A phenylalanine on a loop sits beside a largely helical patch of the target, a dihydrodipicolinate synthase/N-acetylneuraminate lyase from Desulfovibrionaceae. An 88-residue minibinder is modelled against this site. Nothing here is measured: all structures and binding outcomes are computed predictions.

Target sequence: MKYITPTLTALKSKTEIDVQSCLKHYDFLINAGIDGVAIFGSSGEFPHLSVEERKSLISAAIKHIDRRMQVLIGTGDMRVEECVALSNFAFEQGADGVMVVGPWYFALTDADVMSYFGAVAEQVRGKVYIYNYPDRTGYTISPSVVLELARRYPNIVGIKDTIPDMAHTVELIQTVKGNIPSFEVLSGFDHNFASNVLAGGDGCIAAVSNVRPDLCVAWRDAMKARDFDGTMKYQQLFNRIVGVYGFSSPFMAAMKGLLVDAGIFASATVASPYQEATSAQMFAVREFMRGF

Starting binder: SLAASIRFADENPDLSAPDLAILGKDAYLQAPVAPESELEDYGRFIRELLQRAEDQGRSGDPAAHTPSARRARRSLRRLVAEYARKYL

Folding the sequences together gives this model.
């Protein structure tokens, strides 16, 4: 089972990545015992950062992490050729895999999903994780489509499933892992971590670990130790702590403020066009987090 | 703490309706782990935040009539109603 952090991206300015703060954050996660990072997922503000800025961090991050964690790179793009180019750059730098969200402006049909991910898988020189996020894409990638993709393309090795309904996750596990036991099914929500693992899944890629990786690791370790009482207590804690996402829009604004408080980020700057958290938002999220 | 939240609201008389709503949300989220003796005080605080936001909505201030300000007042009304049903 894995607890992977979809990392926030530290910024010096609206357009410029603060690479040193990002590296400090990776050390924070490594020292806590997090299994891996997913750099430039939704939490990383990937749509608002230039390819050149993203490449610079990808190179520095992989070199700095130096295999001490699994490194997944978010490379989803509206265009297959751009997704492939960034993916193969990431593999040249030593990434363990890429995490690919499907196109998100017009909803894709099943045939469109097969065409997009098939074209990506054929041209990418490494492991591909499908990133299913219906609230951002406007469509759901069904378990039968995921199975067909994984059968046709051996380098499609897993999925991040960002759907709150565990019935969909259970169907993925039964349909895809039932036929391909090595296929990884990861939940996109922190509070689904234990339910995912108990259902036969592989864990989560979830953002509370950006700020409280200690609680996430303790939950994972309780699961590994078969500590049922500890597992239940952390489940109840995580049912509450996911409220941290509700203190700013986008949720990254307030969470970056918490990393500044911890001395990990130098600034809580968010990408254009977003706004930093207000003093009231930061007061509220600080008060909320004191309860954990 | 509730006391810290009350002080913050009192010390910041010019909070926007969205900021008042976020303080109300925080108070609402703290109630499940608060002492039972404070539950009425949490409810009163959320109602006071709503009253400040409603007073802004009756003012001539253009900032009080944005879509986000209207959403914030609706959010606070919902929190007041849900809090009363759940704890009071």
């Amino acid at each position: 089972m894995k607890y992977i952090t979809p990392t926030l991206t530290a910024l010096k300015s609206k357009t410029e990545i603060d690479v040193q703060s990002c590296l400090k954050h990776y050390d924070f996660l490594i020292n806590a015992g997090i299994d891996g990072v997913a750099i430039f997922g939704s939490s990383g503000e990937f749509p608002h950062l230039s390819v050149e800025e993203r490449k610079s961090l990808i190179s520095a991050a992989i070199k700095h992490i130096d295999r001490r964690m699994q490194v997944l790179i978010g490379t989803g793009d509206m265009r297959v050729e751009e997704c492939v180019a960034l993916s193969n750059f990431a593999f040249e730098q030593g990434a363990d895999g890429v995490m690919v969200v499907g196109p998100w402006y017009f909803a894709l049909t099943d045939a469109d999903v097969m065409s997009y991910f098939g074209a990506v898988a054929e041209q990418v020189r490494g492991k591909v994780y499908i990133y299913n996020y219906p609230d951002r894409t406007g469509y759901t990638i069904s378990p039968s489509v995921v199975l067909e993709l994984a059968r046709r393309y051996p380098n499609i090795v897993g999925i991040k499933d960002t759907i709150p309904d565990m019935a969909h996750t259970v169907e993925l596990i039964q349909t895809v892992k039932g036929n391909i036991p090595s296929f990884e099914v990861l939940s996109g929500f922190d509070h689904n971590f234990a339910s995912n693992v108990l259902a036969g899944g592989d864990g989560c890629i979830a953002a509370v670990s950006n700020v409280r990786p200690d609680l996430c690791v303790a939950w994972r370790d309780a699961m590994k130790a078969r500590d049922f009482d500890g597992t239940m207590k952390y489940q109840q804690l995580f049912n509450r702590i996911v409220g941290v996402y509700g203190f700013s829009s986008p949720f990254m604004a307030a969470m970056k403020g918490l990393l500044v408080d911890a001395g990990i980020f130098a600034s809580a700057t968010v990408a254009s066009p977003y706004q930093e958290a207000t003093s009231a938002q930061m007061f509220a999220v600080r008060e909320f987090m004191r309860g954990f | 703490s509730l006391a810290a939240s009350i002080r913050f609201a009192d010390e910041n008389p010019d909070l926007s309706a969205p900021d008042l709503a976020i303080l109300g949300k925080d108070a609402y989220l703290q109630a499940p782990v608060a002492p039972e003796s404070e539950l009425e005080d949490y409810g009163r605080f959320i109602r006071e935040l709503l009253q400040r936001a409603e007073d802004q909505g009756r003012s001539g201030d253009p900032a009080a009539h944005t879509p986000s300000a209207r959403r914030a007042r609706r959010s606070l009304r919902r929190l007041v109603a849900e809090y009363a049903r759940k704890y009071l």

That phenylalanine is the target's Phe247, which meets Ile22, Asp26 and Leu29 on the binder's helix 2. The binder's helix 1 lies against the target's Phe283. All edits are to the binder, and residues numbered 240 or higher belong to the target. Each round is compared with the template, the best design so far.

## Round 1: Ala21

Ala21, on helix 2, makes no lasting target contact. True or false: editing Ala21 to Leu changes predicted binding very little?

True, and the template stays. Leucine finds no steady partner either, which probably explains the result, although Lys25 stops resting against Gly246.

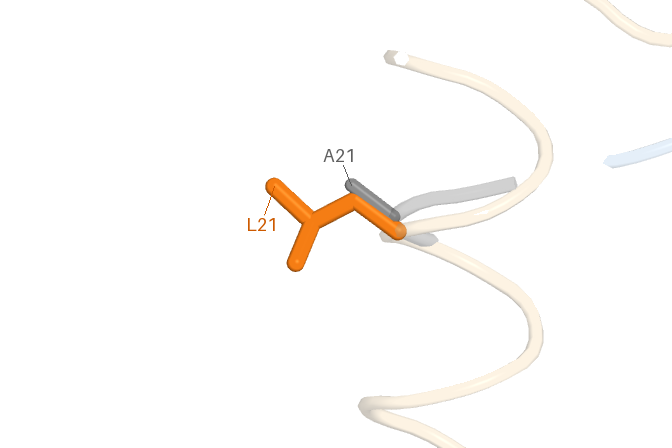
Ala21 to Leu, with the old side chain gray and the new one orange; target residues, blue in other close-ups, are too distant to draw. Here and below, any dashes link polar atoms that lie close in one sampled model; the text goes by what most predictions agree on, which may be fewer bonds.

## Round 2: Ala4 and Leu23

Ala4 on helix 1 grazes Phe283 and Glu287, while Leu23 on helix 2 rests on Phe283. Should you prioritize Ala4 to Gly with Leu23 to Phe?

No; predicted binding falls sharply, and no reliable bound arrangement emerges. Glycine may loosen the helix, or phenylalanine may crowd Phe283, but their effects cannot be separated.

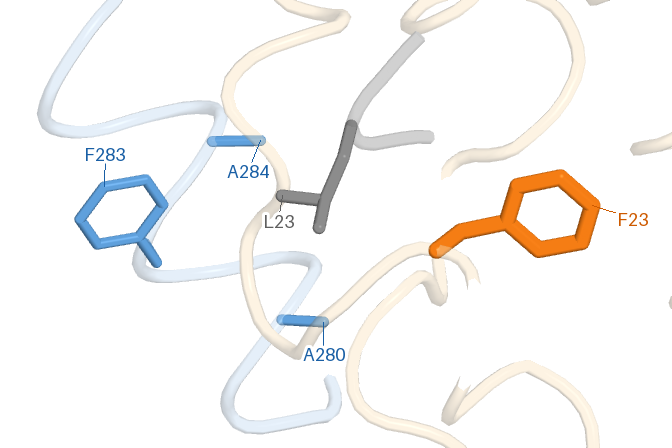
Leu23 to Phe, overlaid on the template's pose, with target Ala280, Phe283 and Ala284.

## Round 3: Glu40

Glu40, on helix 3, has no steady contact with the target. Does editing Glu40 to Asp raise predicted binding?

It doesn't; it lowers it greatly, leaving the binder's placement uncertain. The contacts do not explain this, though aspartate's weaker preference for helices might matter.

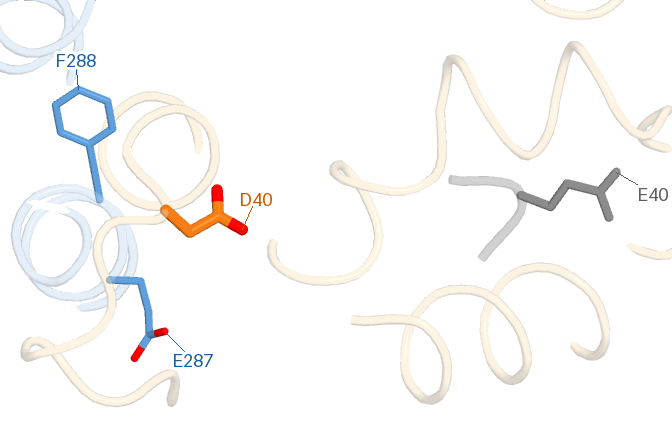
Glu40 to Asp, overlaid on the template's pose, with target Glu287 and Phe288.

## Round 4: Gln30 and Arg78

Gln30 on helix 2 brushes Glu287 and Phe288, while Arg78 on helix 4 has no regular target partner. True or false: Gln30 to Glu with Arg78 to Ala changes binding very little?

False; predicted binding improves, and both edits enter the template. Glu30 sits near the similarly negative Glu287, normally an unfavorable pairing, and Ala78 gains no steady contact. The contacts leave the gain unexplained, and neither edit alone can claim it.

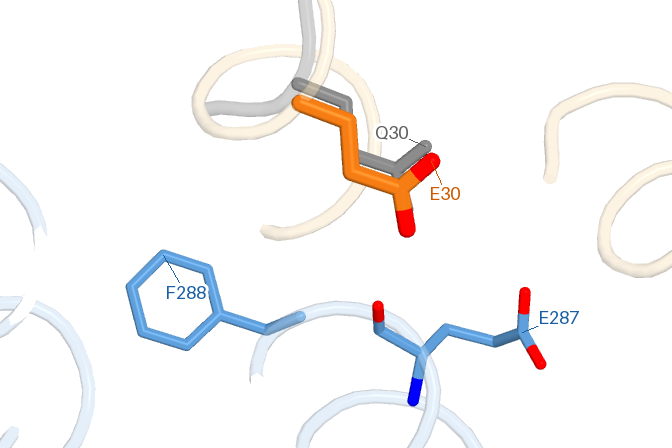
Gln30 to Glu, with target Glu287 and Phe288.

## Round 5: Ala21 again

Ala21 still lacks a lasting target contact. Should you prioritize Ala21 to Leu on this template?

No; predicted binding falls. Leu21 again engages nothing steadily, but now Lys25 loses its hydrogen bond to the Gly246 backbone. That indirect loss may explain why a previously neutral edit has a cost here.

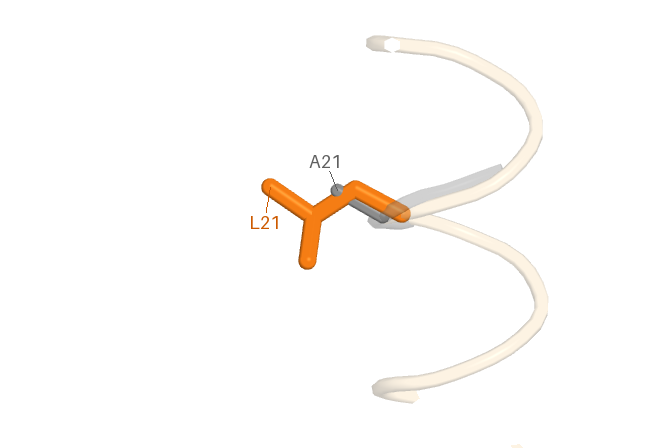
Ala21 to Leu, with no target residue near enough to draw.

## Round 6: Ile22 and Glu30

Ile22 nestles against Phe247, Ala280 and Gln281, and Glu30 lies near Glu287. Does Ile22 to Ala with Glu30 to Ala raise predicted binding?

It doesn't; it lowers it steeply, and the complex cannot be modelled with confidence. Losing isoleucine's nonpolar bulk plausibly outweighs any relief of charge repulsion, though neither edit is tested alone.

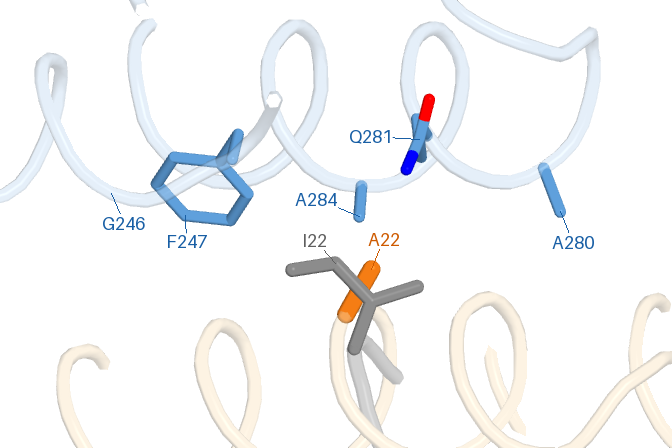
Ile22 to Ala, with target Gly246, Phe247, Ala280, Gln281 and Ala284.

## Round 7: Ser1 and Ala4

Ser1, at the chain's tip, hydrogen-bonds through its backbone to Glu287, and Ala4 lightly touches Phe283 and Glu287. True or false: Ser1 to Thr with Ala4 to Leu changes binding very little?

False; predicted binding deteriorates badly, with no dependable placement on the target. Both edits add bulk, so space near Glu287 may be limited.

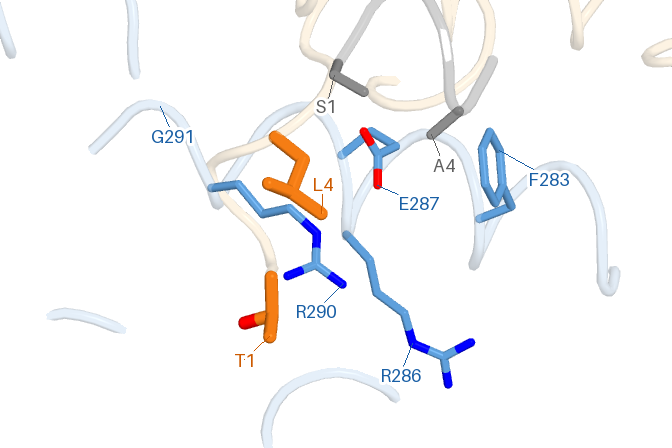
Ala4 to Leu and Ser1 to Thr, overlaid on the template's pose, with target Phe283, Arg286, Glu287, Arg290 and Gly291.

## Round 8: Phe8 and Asp26

Phe8 on helix 1 covers Ala280 and Phe283. Asp26 lies against Phe247 and Ala284 and hydrogen-bonds to the Phe288 backbone. Should you prioritize Phe8 to Tyr with Asp26 to Met?

Yes; predicted binding rises, and both edits carry forward. Tyr8 keeps the ring's contacts and adds a hydrogen bond to the Ala280 backbone. Met26 gives up the bond to Phe288 but touches Phe247, Ala284 and Glu287. The gain may come from the new bond, from taking a charge off a nonpolar surface, or from both.

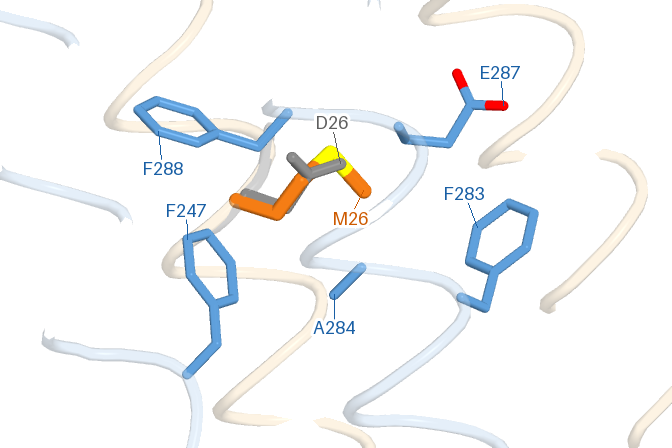
Asp26 to Met, with target Phe247, Phe283, Ala284, Glu287 and Phe288.

## Round 9: Asp19 and Lys25

On helix 2, Asp19 hydrogen-bonds to Thr278 and leans on Ala280, while Lys25 bonds to the Gly246 backbone. Does Asp19 to Leu with Lys25 to Leu raise predicted binding?

It doesn't; it lowers it severely, and no convincing complex results. Leucine side chains cannot form hydrogen bonds, so losing either polar anchor could be responsible.

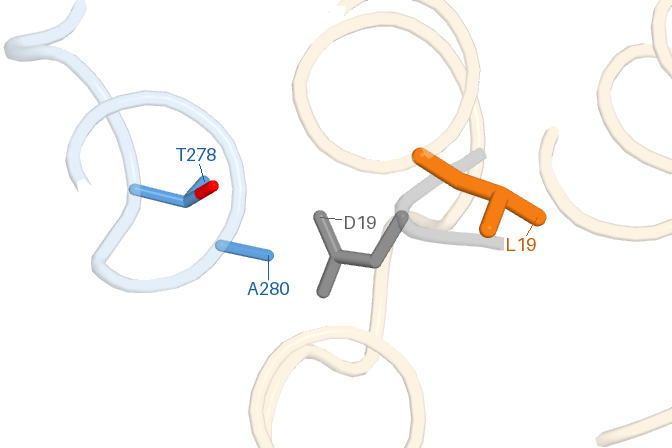
Asp19 to Leu, overlaid on the template's pose, with target Thr278 and Ala280.

## Round 10: Leu15

Leu15, in the loop before helix 2, only skims Ala280. True or false: editing Leu15 to Arg changes binding very little?

False; predicted binding deteriorates greatly, even though Arg15 gains a hydrogen bond to Ser279. The contacts do not account for the loss; perhaps leucine helps hold the binder's own loop in shape.

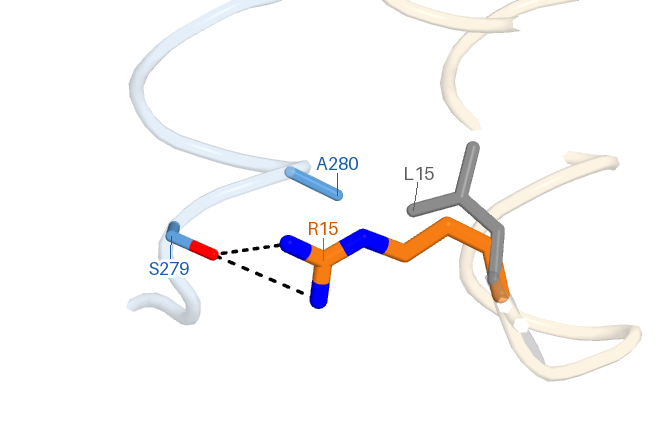
Leu15 to Arg, with target Ser279 and Ala280.

## Round 11: Tyr8 and Lys25

Tyr8 lies over Ala280 and Phe283 and bonds to the Ala280 backbone, as Lys25 does to that of Gly246. Should you prioritize Tyr8 to Gln with Lys25 to Arg?

No; predicted binding plunges, and the binder's position becomes uncertain. Glutamine lacks the broad ring that meets Phe283, and arginine's larger tip may fit poorly at Gly246. Either could contribute.

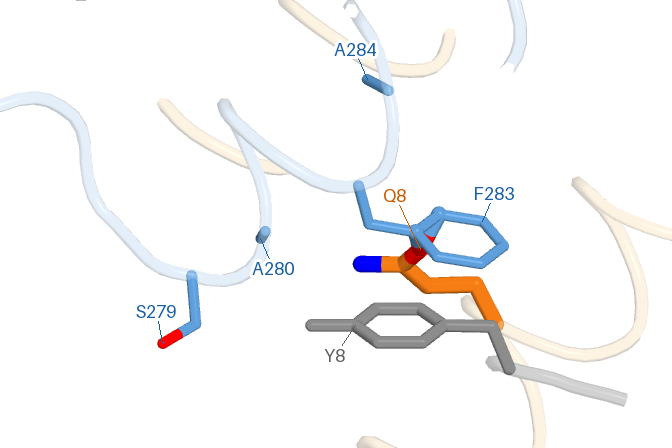
Tyr8 to Gln, with target Ser279, Ala280, Phe283 and Ala284.

## Round 12: Asp19 and Ile22

Asp19 bonds to Thr278 and touches Ala280, while Ile22 now sits among Phe247, Ala280, Gln281 and Ala284. Does Asp19 to Ser with Ile22 to His raise predicted binding?

It doesn't; it lowers it by a wide margin, leaving no trustworthy interface. Serine may be too short to reach Thr278, and histidine's flat, polar ring may ill suit the space isoleucine fills.

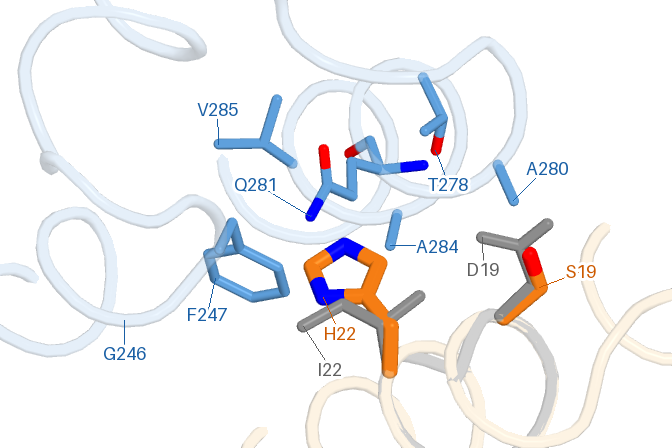
Ile22 to His and Asp19 to Ser, overlaid on the template's pose, with target Gly246, Phe247, Thr278, Ala280, Gln281, Ala284 and Val285.

## Round 13: Met26

Met26 rests against Phe247, Ala284 and Glu287. True or false: editing Met26 to Leu changes binding very little?

False; predicted binding improves, and Leu26 joins the template. It keeps those contacts and also reaches Phe288. Both side chains are nonpolar, so shape is the likely reason: branched leucine seems to fit better between Phe247 and Phe288.

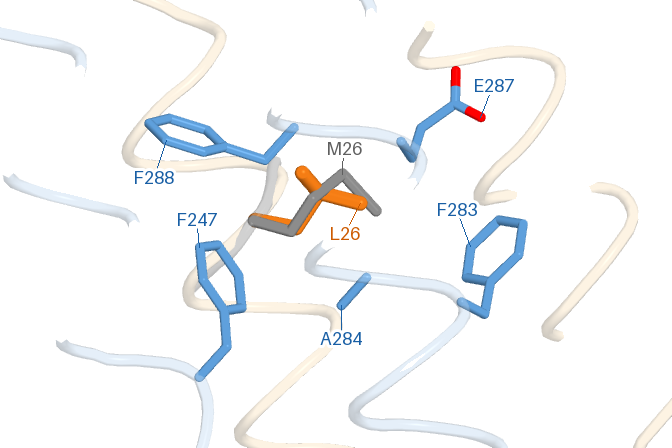
Met26 to Leu, with target Phe247, Phe283, Ala284, Glu287 and Phe288.

## Round 14: Asp19 and Lys25 again

Asp19 still meets Thr278 and Ala280, and Lys25 the Gly246 backbone. Should you prioritize Asp19 to Gln with Lys25 to Tyr?

No; predicted binding falls heavily, and no clear binding mode remains. Both replacements can form hydrogen bonds, which suggests that length, geometry or charge also matters at one or both positions.

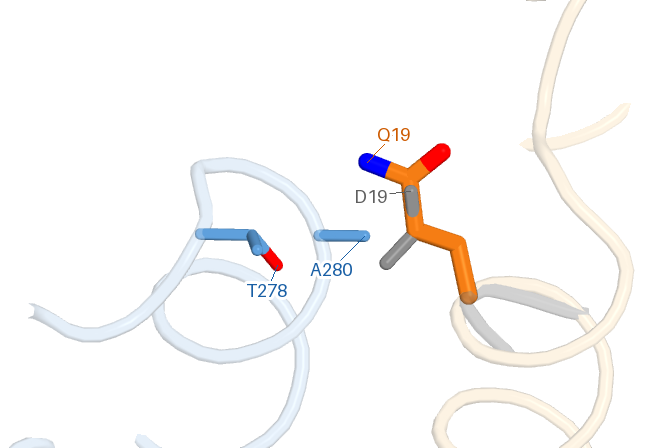
Asp19 to Gln, overlaid on the template's pose, with target Thr278 and Ala280.

## Round 15: Tyr8 and Leu23

Tyr8 touches Ala280, bonds to its backbone and shares Phe283 with Leu23. Does Tyr8 to Phe with Leu23 to Tyr raise predicted binding?

It doesn't; it lowers it sharply. Phe8 retains the packing but loses the bond. Tyr23 bonds to the Ala280 backbone instead and presses on Ala280, Phe283 and Ala284, while Asp19 loses its bond to Thr278. The larger residue at 23 may shift helix 2, though the edit at 8 could share the blame.

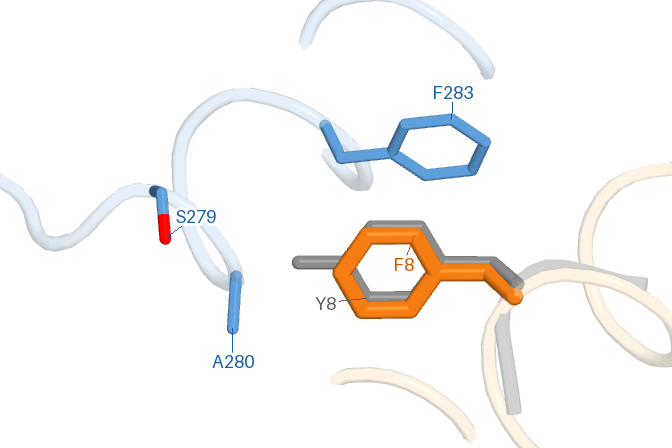
Tyr8 to Phe, with target Ser279, Ala280 and Phe283.

## Round 16: Ala4

Ala4 makes only glancing contact with Phe283 and Glu287. True or false: editing Ala4 to Asn changes predicted binding very little?

True, so the template keeps alanine. Asn4 lies against Glu287 and hydrogen-bonds to it, but at the interface's edge this may merely replace bonds to water.

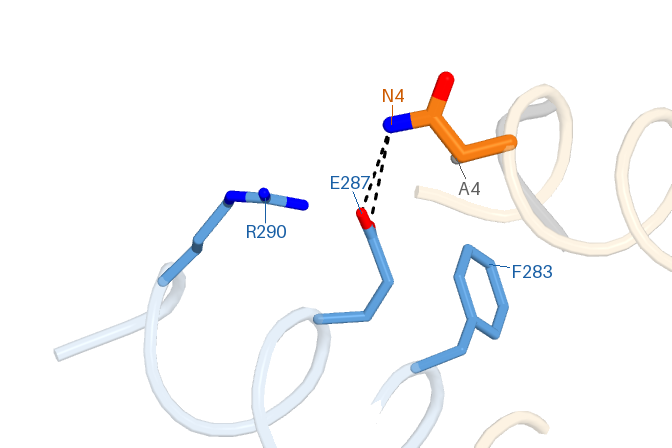
Ala4 to Asn, with target Phe283, Glu287 and Arg290.

## What the target wants

The best design is the template from round 13, predicted to bind far better than the start and with a confidently modelled interface. Its net edits are Phe8 to Tyr, Asp26 to Leu, Gln30 to Glu and Arg78 to Ala.

Final binder: SLAASIRYADENPDLSAPDLAILGKLAYLEAPVAPESELEDYGRFIRELLQRAEDQGRSGDPAAHTPSARRARRSLRALVAEYARKYL

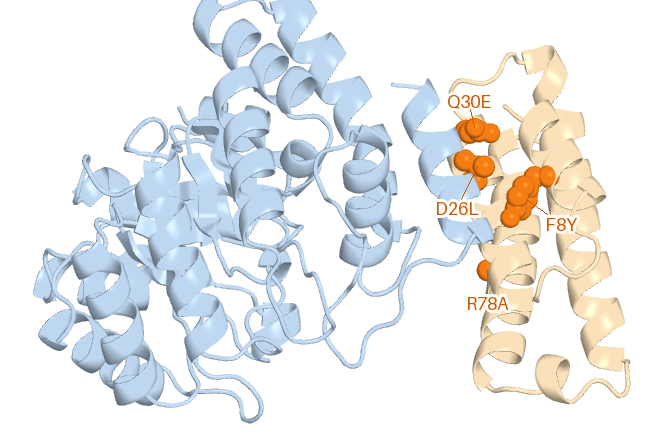
The final complex, with the target pale blue, the binder pale orange and side chains that differ from the start as orange spheres.

The predictions favor a nonpolar face on the binder's helix 2, with Ile22, Leu26 and Leu29 around the target's Phe247, and Leu23 on Phe283. The cleanest evidence is at 26, where leucine outperforms methionine. Leu29 is never varied, nor is Val33, which rests on Arg240.

Around that face, they favor an aromatic residue at 8, with tyrosine able to bond to the Ala280 backbone, plus Asp19 for Thr278 and Lys25 for the Gly246 backbone. These preferences rest on paired edits and are less certain. Glu30 and Ala78 are favored together, for no evident reason.

The predictions argue against small or polar residues at 22, aromatic rings at 23 and replacing Asp19 or Lys25, again judging from pairs. They also disfavor Arg15, Asp40 and, in the later template tested, Leu21, so positions with little target contact still need care. An added hydrogen bond alone is no reason to expect stronger binding.